# Designing a minibinder against a cupin

An extended stretch of protein chain poses a mixed chemical problem: its exposed backbone offers hydrogen bonds, while its side chains place greasy patches next to charges. Such a stretch runs through this site on a cupin from unclassified Betaproteobacteria. The binder, with 65 residues, meets it with two helices and a short tail.

Target sequence: MPNHFSFDEPAPLPEIDFPRPDRLISGNPQRTTWNRYEREGVFAGEWACEVGAWRIEFGPHMHEYFQVISGRCRVTDDNGVTKEYGPGDSFVGGPGLAGTFEVIEPILKRYMIVDRPV

Starting binder sequence: MSLEALIEFTEWFFAQLAQQLQIYAEALRQTSDGDERERILAQMRRYVARKERQFLRALHGESVQ

Folding the sequences together gives this model.
Amino acid sequence: MPNHFSFDEPAPLPEIDFPRPDRLISGNPQRTTWNRYEREGVFAGEWACEVGAWRIEFGPHMHEYFQVISGRCRVTDDNGVTKEYGPGDSFVGGPGLAGTFEVIEPILKRYMIVDRPV
Amino acid sequence: MSLEALIEFTEWFFAQLAQQLQIYAEALRQTSDGDERERILAQMRRYVARKERQFLRALHGESVQ
């Protein structure tokens, strides 16, 4: 894997999944991940999701940055803090974030996730 | 995680894994280019390794999205 590259490079095959049934709140949104970078617990790529909502829980070593390219989402944590993100907006979430991720309009976001014990 | 939650997670987890592996299998069937085949296989290896780690961490009580 090269030490640097552009998201203009050809996309990898998509990874397709759905929220866990026990965490699902509304819809049954398909999630599509194009994981362009994966090294030592660091991931970067693009993610798309249909309208829906589910519970999220970040582990003790997880950090995520994303920027919304199109669409809209809302994150509500278990303390009741709610924030919405539309095109151009950026999010940072860290260890222990627990709450709800809601896709309000079909979304495309670019992300970097760090999930490593050290 | 309760035993019931672990059973449900395990069923969901491996259903998602099986579905994704079929996507890779179809992609391998569709390509005749050796370089593209190697890229798909490399992606599959990384995917499987990541999913194995996720499952093992869940067995030790860590959260999985």

All structures and binding changes here are a computational model's predictions, not experimental observations. Each variant is built on and compared with the current lead, the best design so far. Residues belong to the binder unless marked as the target's.

## 1. Positions 12 and 50

The first variant changes W to K at position 12 and R to Y at position 50. In helix 1, W12 lies against target P19, R20 and P21 and hydrogen-bonds to the target F18 backbone. In helix 2, R50 forms salt bridges with target E15 and E38 and touches target F43.

The pair is predicted to weaken binding greatly and is dropped. K12 reaches only target P21, and Y50 has no stable partner. Lost packing and lost charge pairing may both contribute.

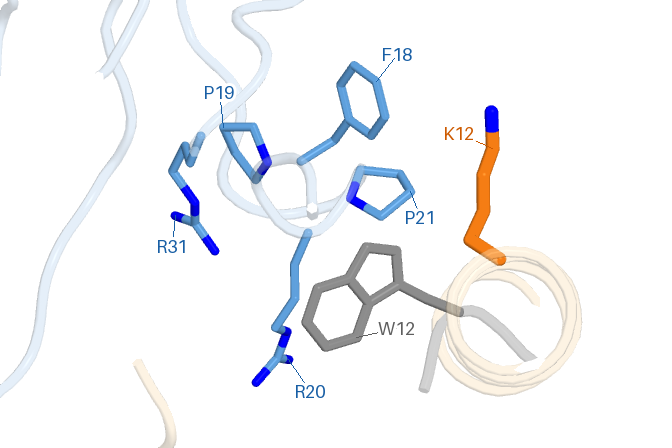
W to K at position 12, with the old side chain gray, the new one orange, and target F18, P19, R20, P21 and R31 blue. Throughout, dashed lines are the polar contacts of just the one model drawn; some don't hold up in repeat predictions, and the text doesn't count them.

## 2. Position 24

Next comes Y to F at position 24, where the helix 1 tyrosine rests on target L13.

By the model, this variant is more likely to bind, and it becomes the current lead. F24 keeps the leucine contact, and Q43 gains a hydrogen bond to target E15. A ring without a hydroxyl plausibly suits this nonpolar patch better.

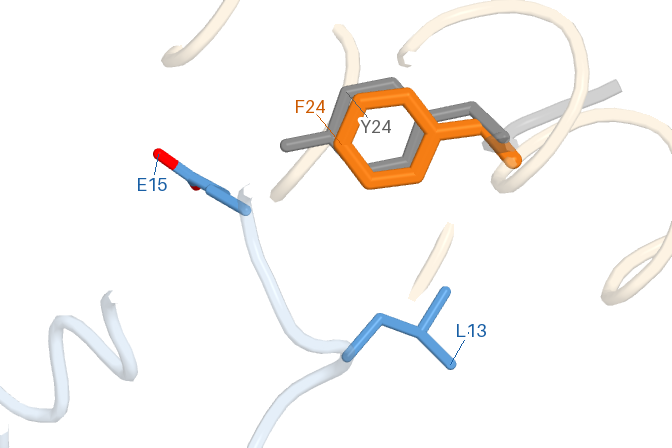
Y to F at position 24, with target L13 and E15.

## 3. Positions 19 and 46

Here the mutations are Q to K at position 19 and R to K at position 46. Q19 grazes target F18, and R46 touches target M1.

Predicted binding is essentially unchanged, so the current lead stays. K19 makes no lasting contact, while K46 lies against target E38. Both positions appear peripheral.

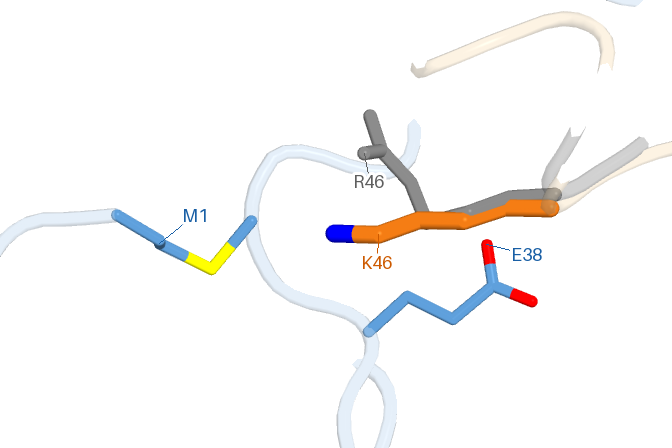
R to K at position 46, with target M1 and E38.

## 4. Position 24

Changing F to L at position 24 replaces the ring that covers target L13.

The mutation is predicted to weaken binding, and F24 stays. Leucine still meets target L13, but Q43 loses its bond to target E15. Hydrophobicity alone seems insufficient, and the ring's shape may help align neighboring contacts.

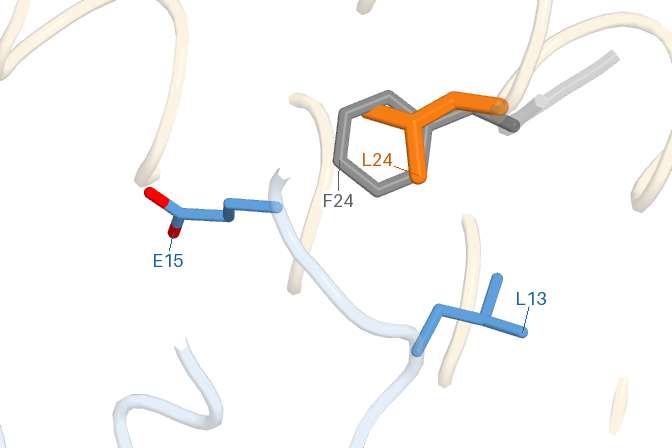
F to L at position 24, with target L13 and E15.

## 5. Positions 9 and 23

This variant combines F to Y at position 9 with I to E at position 23, both in helix 1. F9 leans on target R20, and I23 on target I16.

The model rates it less likely to bind, and it is set aside. Y9 preserves the arginine contact, whereas E23 leaves the isoleucine. A charge beside a nonpolar side chain is a plausible cause, though this pair cannot isolate it.

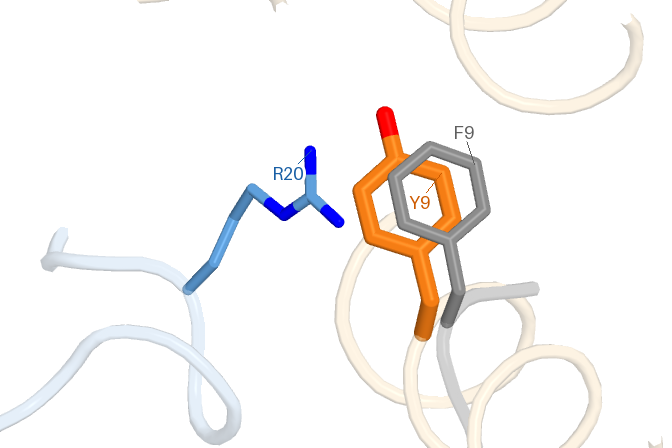
F to Y at position 9, with target R20.

## 6. Position 12

The mutation is W to Y at position 12, where tryptophan spans target P19, R20 and P21.

The model sees little difference in binding, so W12 remains. Tyrosine covers the same residues and hydrogen-bonds to the target F18 backbone, apparently making it an adequate substitute.

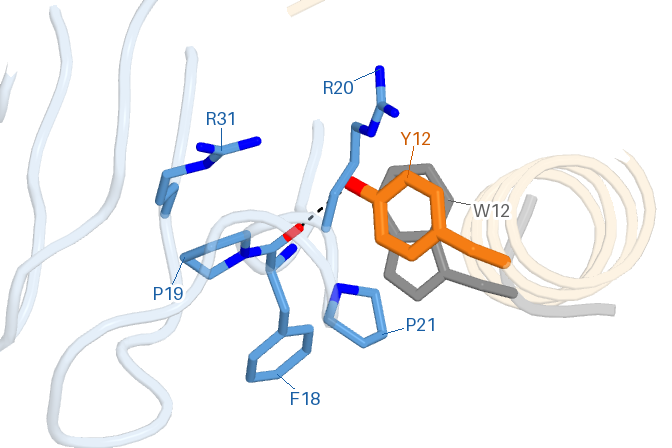
W to Y at position 12, with target F18 through P21 and R31.

## 7. Positions 12 and 65

Now W to S at position 12 accompanies Q to N at position 65. W12 covers the target's P19 to P21 loop. In the tail, Q65 hydrogen-bonds to the target E57 backbone and, through its own backbone, to target R31.

Predicted binding holds about level, and neither mutation is kept. S12 touches only target P21, and N65 has no settled contact. New packing of E8 on target P21 and Q16 on target F18 may compensate, so a ring at position 12 appears dispensable here.

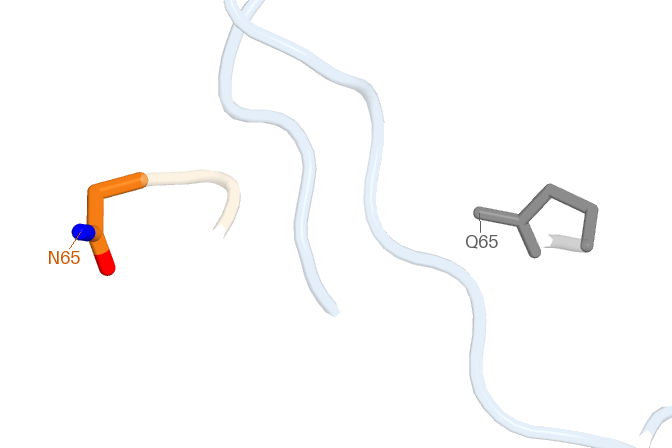
Q to N at position 65, with the old binder laid onto the new pose and no target residue near enough to draw.

## 8. Positions 63 and 65

This variant pairs S to V at position 63 with Q to N at position 65. Both old residues hydrogen-bond to the target E57 backbone; S63 also bonds to target R23, and Q65 to target R31.

Together they are predicted to strengthen binding, and both join F24 in the current lead. V63 rests against target E57, while N65 keeps the glutamine's bonds and adds contact with target I56. R53 also gains a salt bridge to target E38. Closer tail packing may explain the gain, but neither mutation can be credited alone.

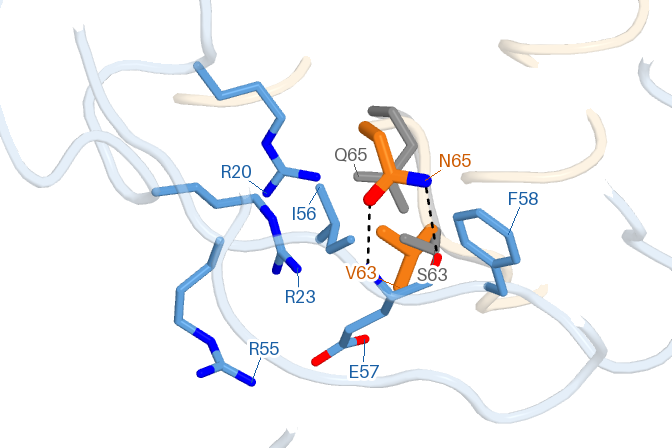
S to V at position 63 and Q to N at position 65, with target R20, R23 and R55 through F58.

## 9. Position 23

Here I to E at position 23 is tested alone, replacing the partner of target I16.

Binding is predicted to weaken, so isoleucine stays. Glutamate again finds no stable contact, probably because a carboxylate is costly to strip of water against a hydrocarbon surface.

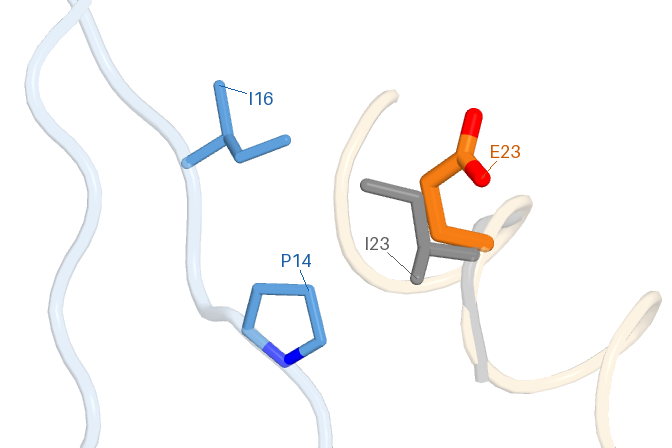
I to E at position 23, with target P14 and I16.

## 10. Positions 9 and 43

The mutations are F to Y at position 9 and Q to S at position 43. F9 contacts target R20. Q43, in helix 2, lies against target L13 and hydrogen-bonds to its backbone and to target E15.

By the model, this variant is far less likely to bind, and it is discarded. Y9 still meets target R20, but S43 loses the glutamine's contacts and the tail rearranges. Serine is probably too short to bridge the gap, although a cost from Y9 cannot be excluded.

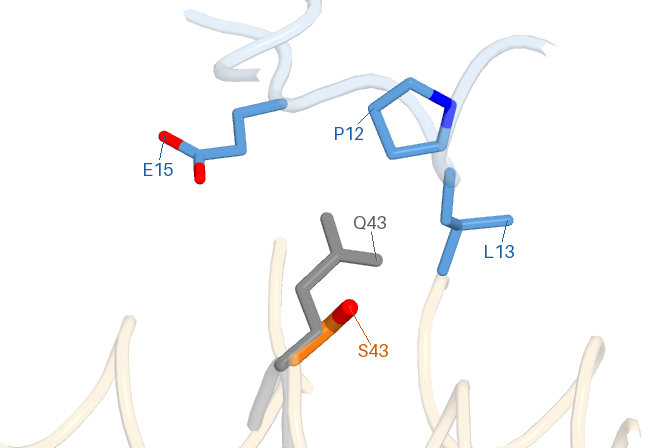
Q to S at position 43, with target P12, L13 and E15.

## 11. Positions 57 and 65

This variant makes R to N at position 57 and N to W at position 65. R57, in helix 2, forms a salt bridge with target D115 and touches target P117; N65 engages target R31, I56 and E57.

The prediction is weaker binding, and the current lead stands. N57 disengages, and W65 trades the asparagine's contacts for target M62. Losing either the charge pair or the tail's hydrogen bonds could be responsible.

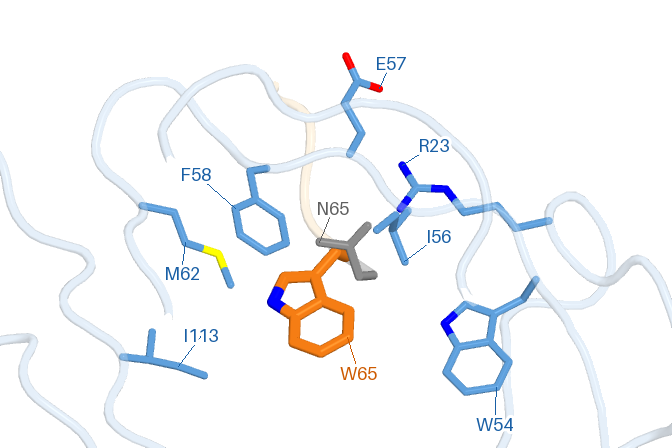
N to W at position 65, with target residues including I56, E57 and M62.

## 12. Positions 12 and 20

Next, W to Y at position 12 comes with Q to N at position 20. W12 contacts target F18 through P21. Q20, in helix 1, hydrogen-bonds to the target backbone at P14 and I16 and touches target E15.

The combination is predicted to weaken binding and is not kept. Y12 maintains the loop contacts, but N20 loses the bond to target P14. Since tyrosine alone is neutral in an earlier lead, suspicion falls on asparagine's shorter reach.

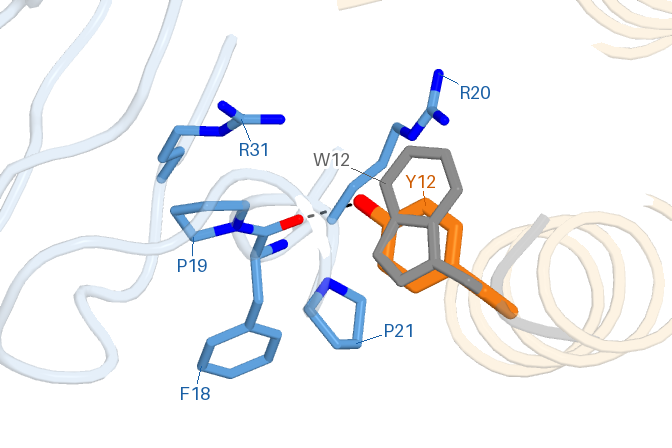
W to Y at position 12, with target F18 through P21 and R31.

## 13. Position 43

Changing Q to Y at position 43 replaces the amide that links target L13 and E15.

The modelled variant is less likely to bind, so Q43 remains. Tyrosine touches and hydrogen-bonds to target E15 but gives up target L13, suggesting that the glutamate contact alone is not enough.

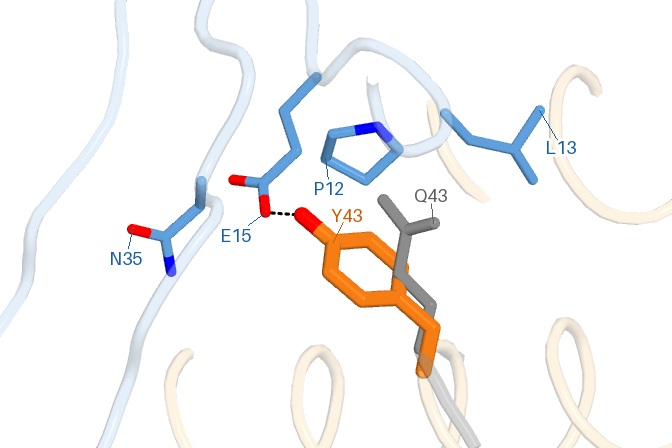
Q to Y at position 43, with target P12, L13, E15 and N35.

## 14. Position 9

The mutation F to H at position 9 alters the ring lying against target R20.

The model predicts weaker binding, and F9 is retained. Histidine only brushes the arginine, and V64 loses its backbone bond to that same residue. A smaller, more polar ring probably offers arginine a poorer surface.

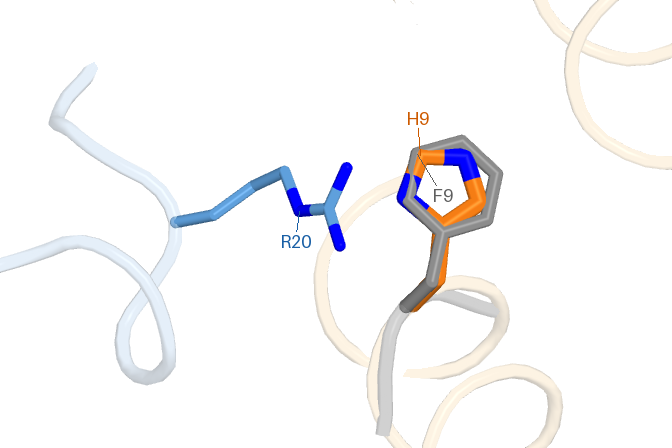
F to H at position 9, with target R20.

## 15. Positions 43 and 57

Here Q to F at position 43 joins R to H at position 57. Q43 bonds to target L13 and E15, while R57 contacts target D115 and P117.

Predicted binding weakens sharply, and both are dropped. F43 touches target L13, but its ring cannot replace the hydrogen bonds, and H57 has no steady partner. Removing polar anchors at separate points on helix 2 may compound the cost.

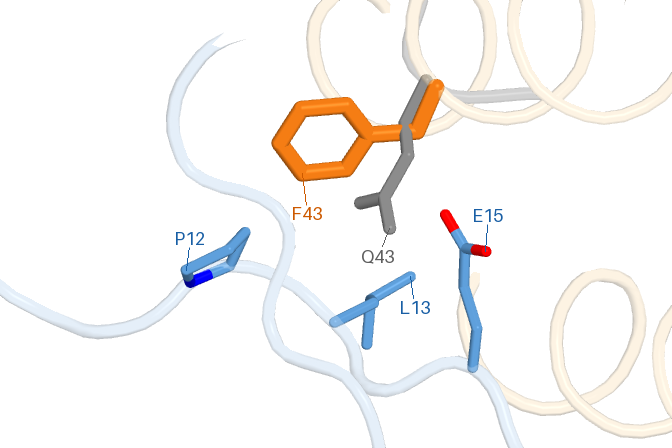
Q to F at position 43, with target P12, L13 and E15.

## 16. Positions 24 and 40

This variant changes F to T at position 24 and I to Q at position 40. The old residues meet target L13 from different helices.

It is less likely to bind, by the model, and goes no further. T24 scarcely reaches the leucine, Q40 still touches it, and Q43 loses its bond to target E15. The leucine's surroundings likely become too open and polar.

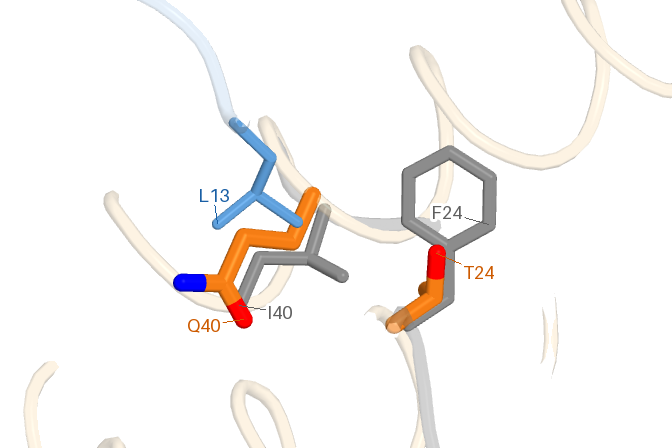
F to T at position 24 and I to Q at position 40, with target L13.

## 17. Position 64

The mutation is V to G at position 64, where the valine's backbone hydrogen-bonds to target R20.

This is predicted to weaken binding, so valine stays. G64 merely skims target E57, and V63 loses its packing there. Glycine's flexibility may loosen the tail, which would show how a side chain can matter to a backbone contact.

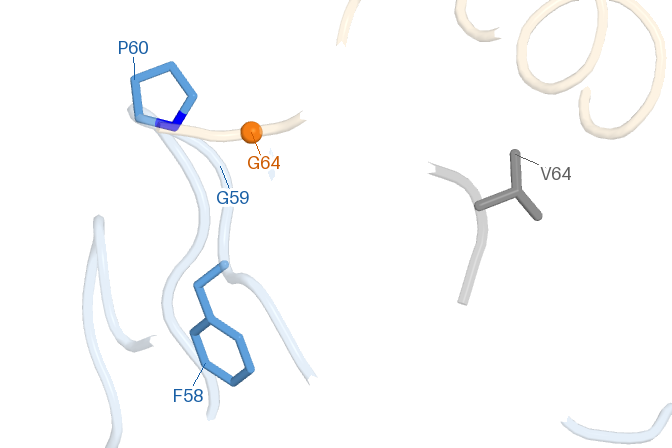
V to G at position 64, with the old binder laid onto the new pose, beside target F58, G59 and P60.

## 18. Positions 19 and 50

This variant combines Q to Y at position 19 with R to Q at position 50. Q19 grazes target F18; R50 pairs with target E15 and E38 and touches target F43.

The computed outcome is weaker binding, and neither is kept. Y19 gains contact with target I16, but Q50 hardly reaches the arginine's partners. The added packing apparently cannot repay the lost salt bridges.

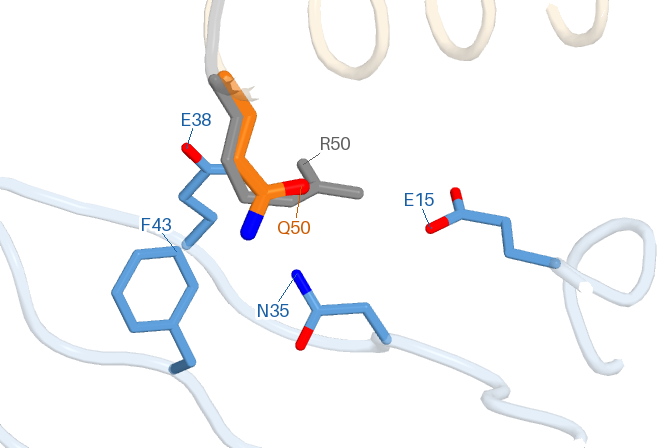
R to Q at position 50, with target E15, N35, E38 and F43.

## What this target wants

The best design is variant 8, which carries Y to F at position 24, S to V at position 63 and Q to N at position 65. It is predicted to bind more strongly than the start, with a confidently modelled interface.

Final binder sequence: MSLEALIEFTEWFFAQLAQQLQIFAEALRQTSDGDERERILAQMRRYVARKERQFLRALHGEVVN

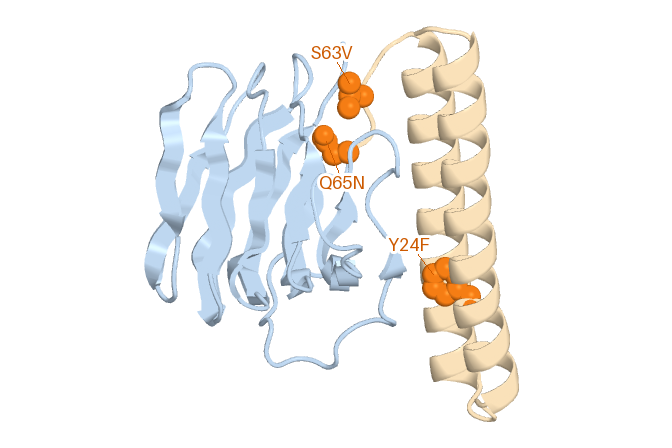
The final complex, with the target pale blue, the binder pale orange and side chains that differ from the start as orange spheres.

The predictions favor glutamines at positions 20 and 43, long enough to reach the target's backbone, beside nonpolar cover from I23 on target I16 and from F24 and I40 on target L13. They favor phenylalanine at position 9 against target R20, and a tail of V63, V64 and N65. Arginines at positions 50 and 57, facing target E15, E38 and D115, also appear valuable, though that evidence comes from paired mutations. Positions 12, 19 and 46 tolerate some change.

By the model, the things to avoid are a negative charge at position 23, smaller nonaromatic residues at 24, shorter or aromatic replacements for Q43, glycine at 64, and loss of the arginine salt bridges.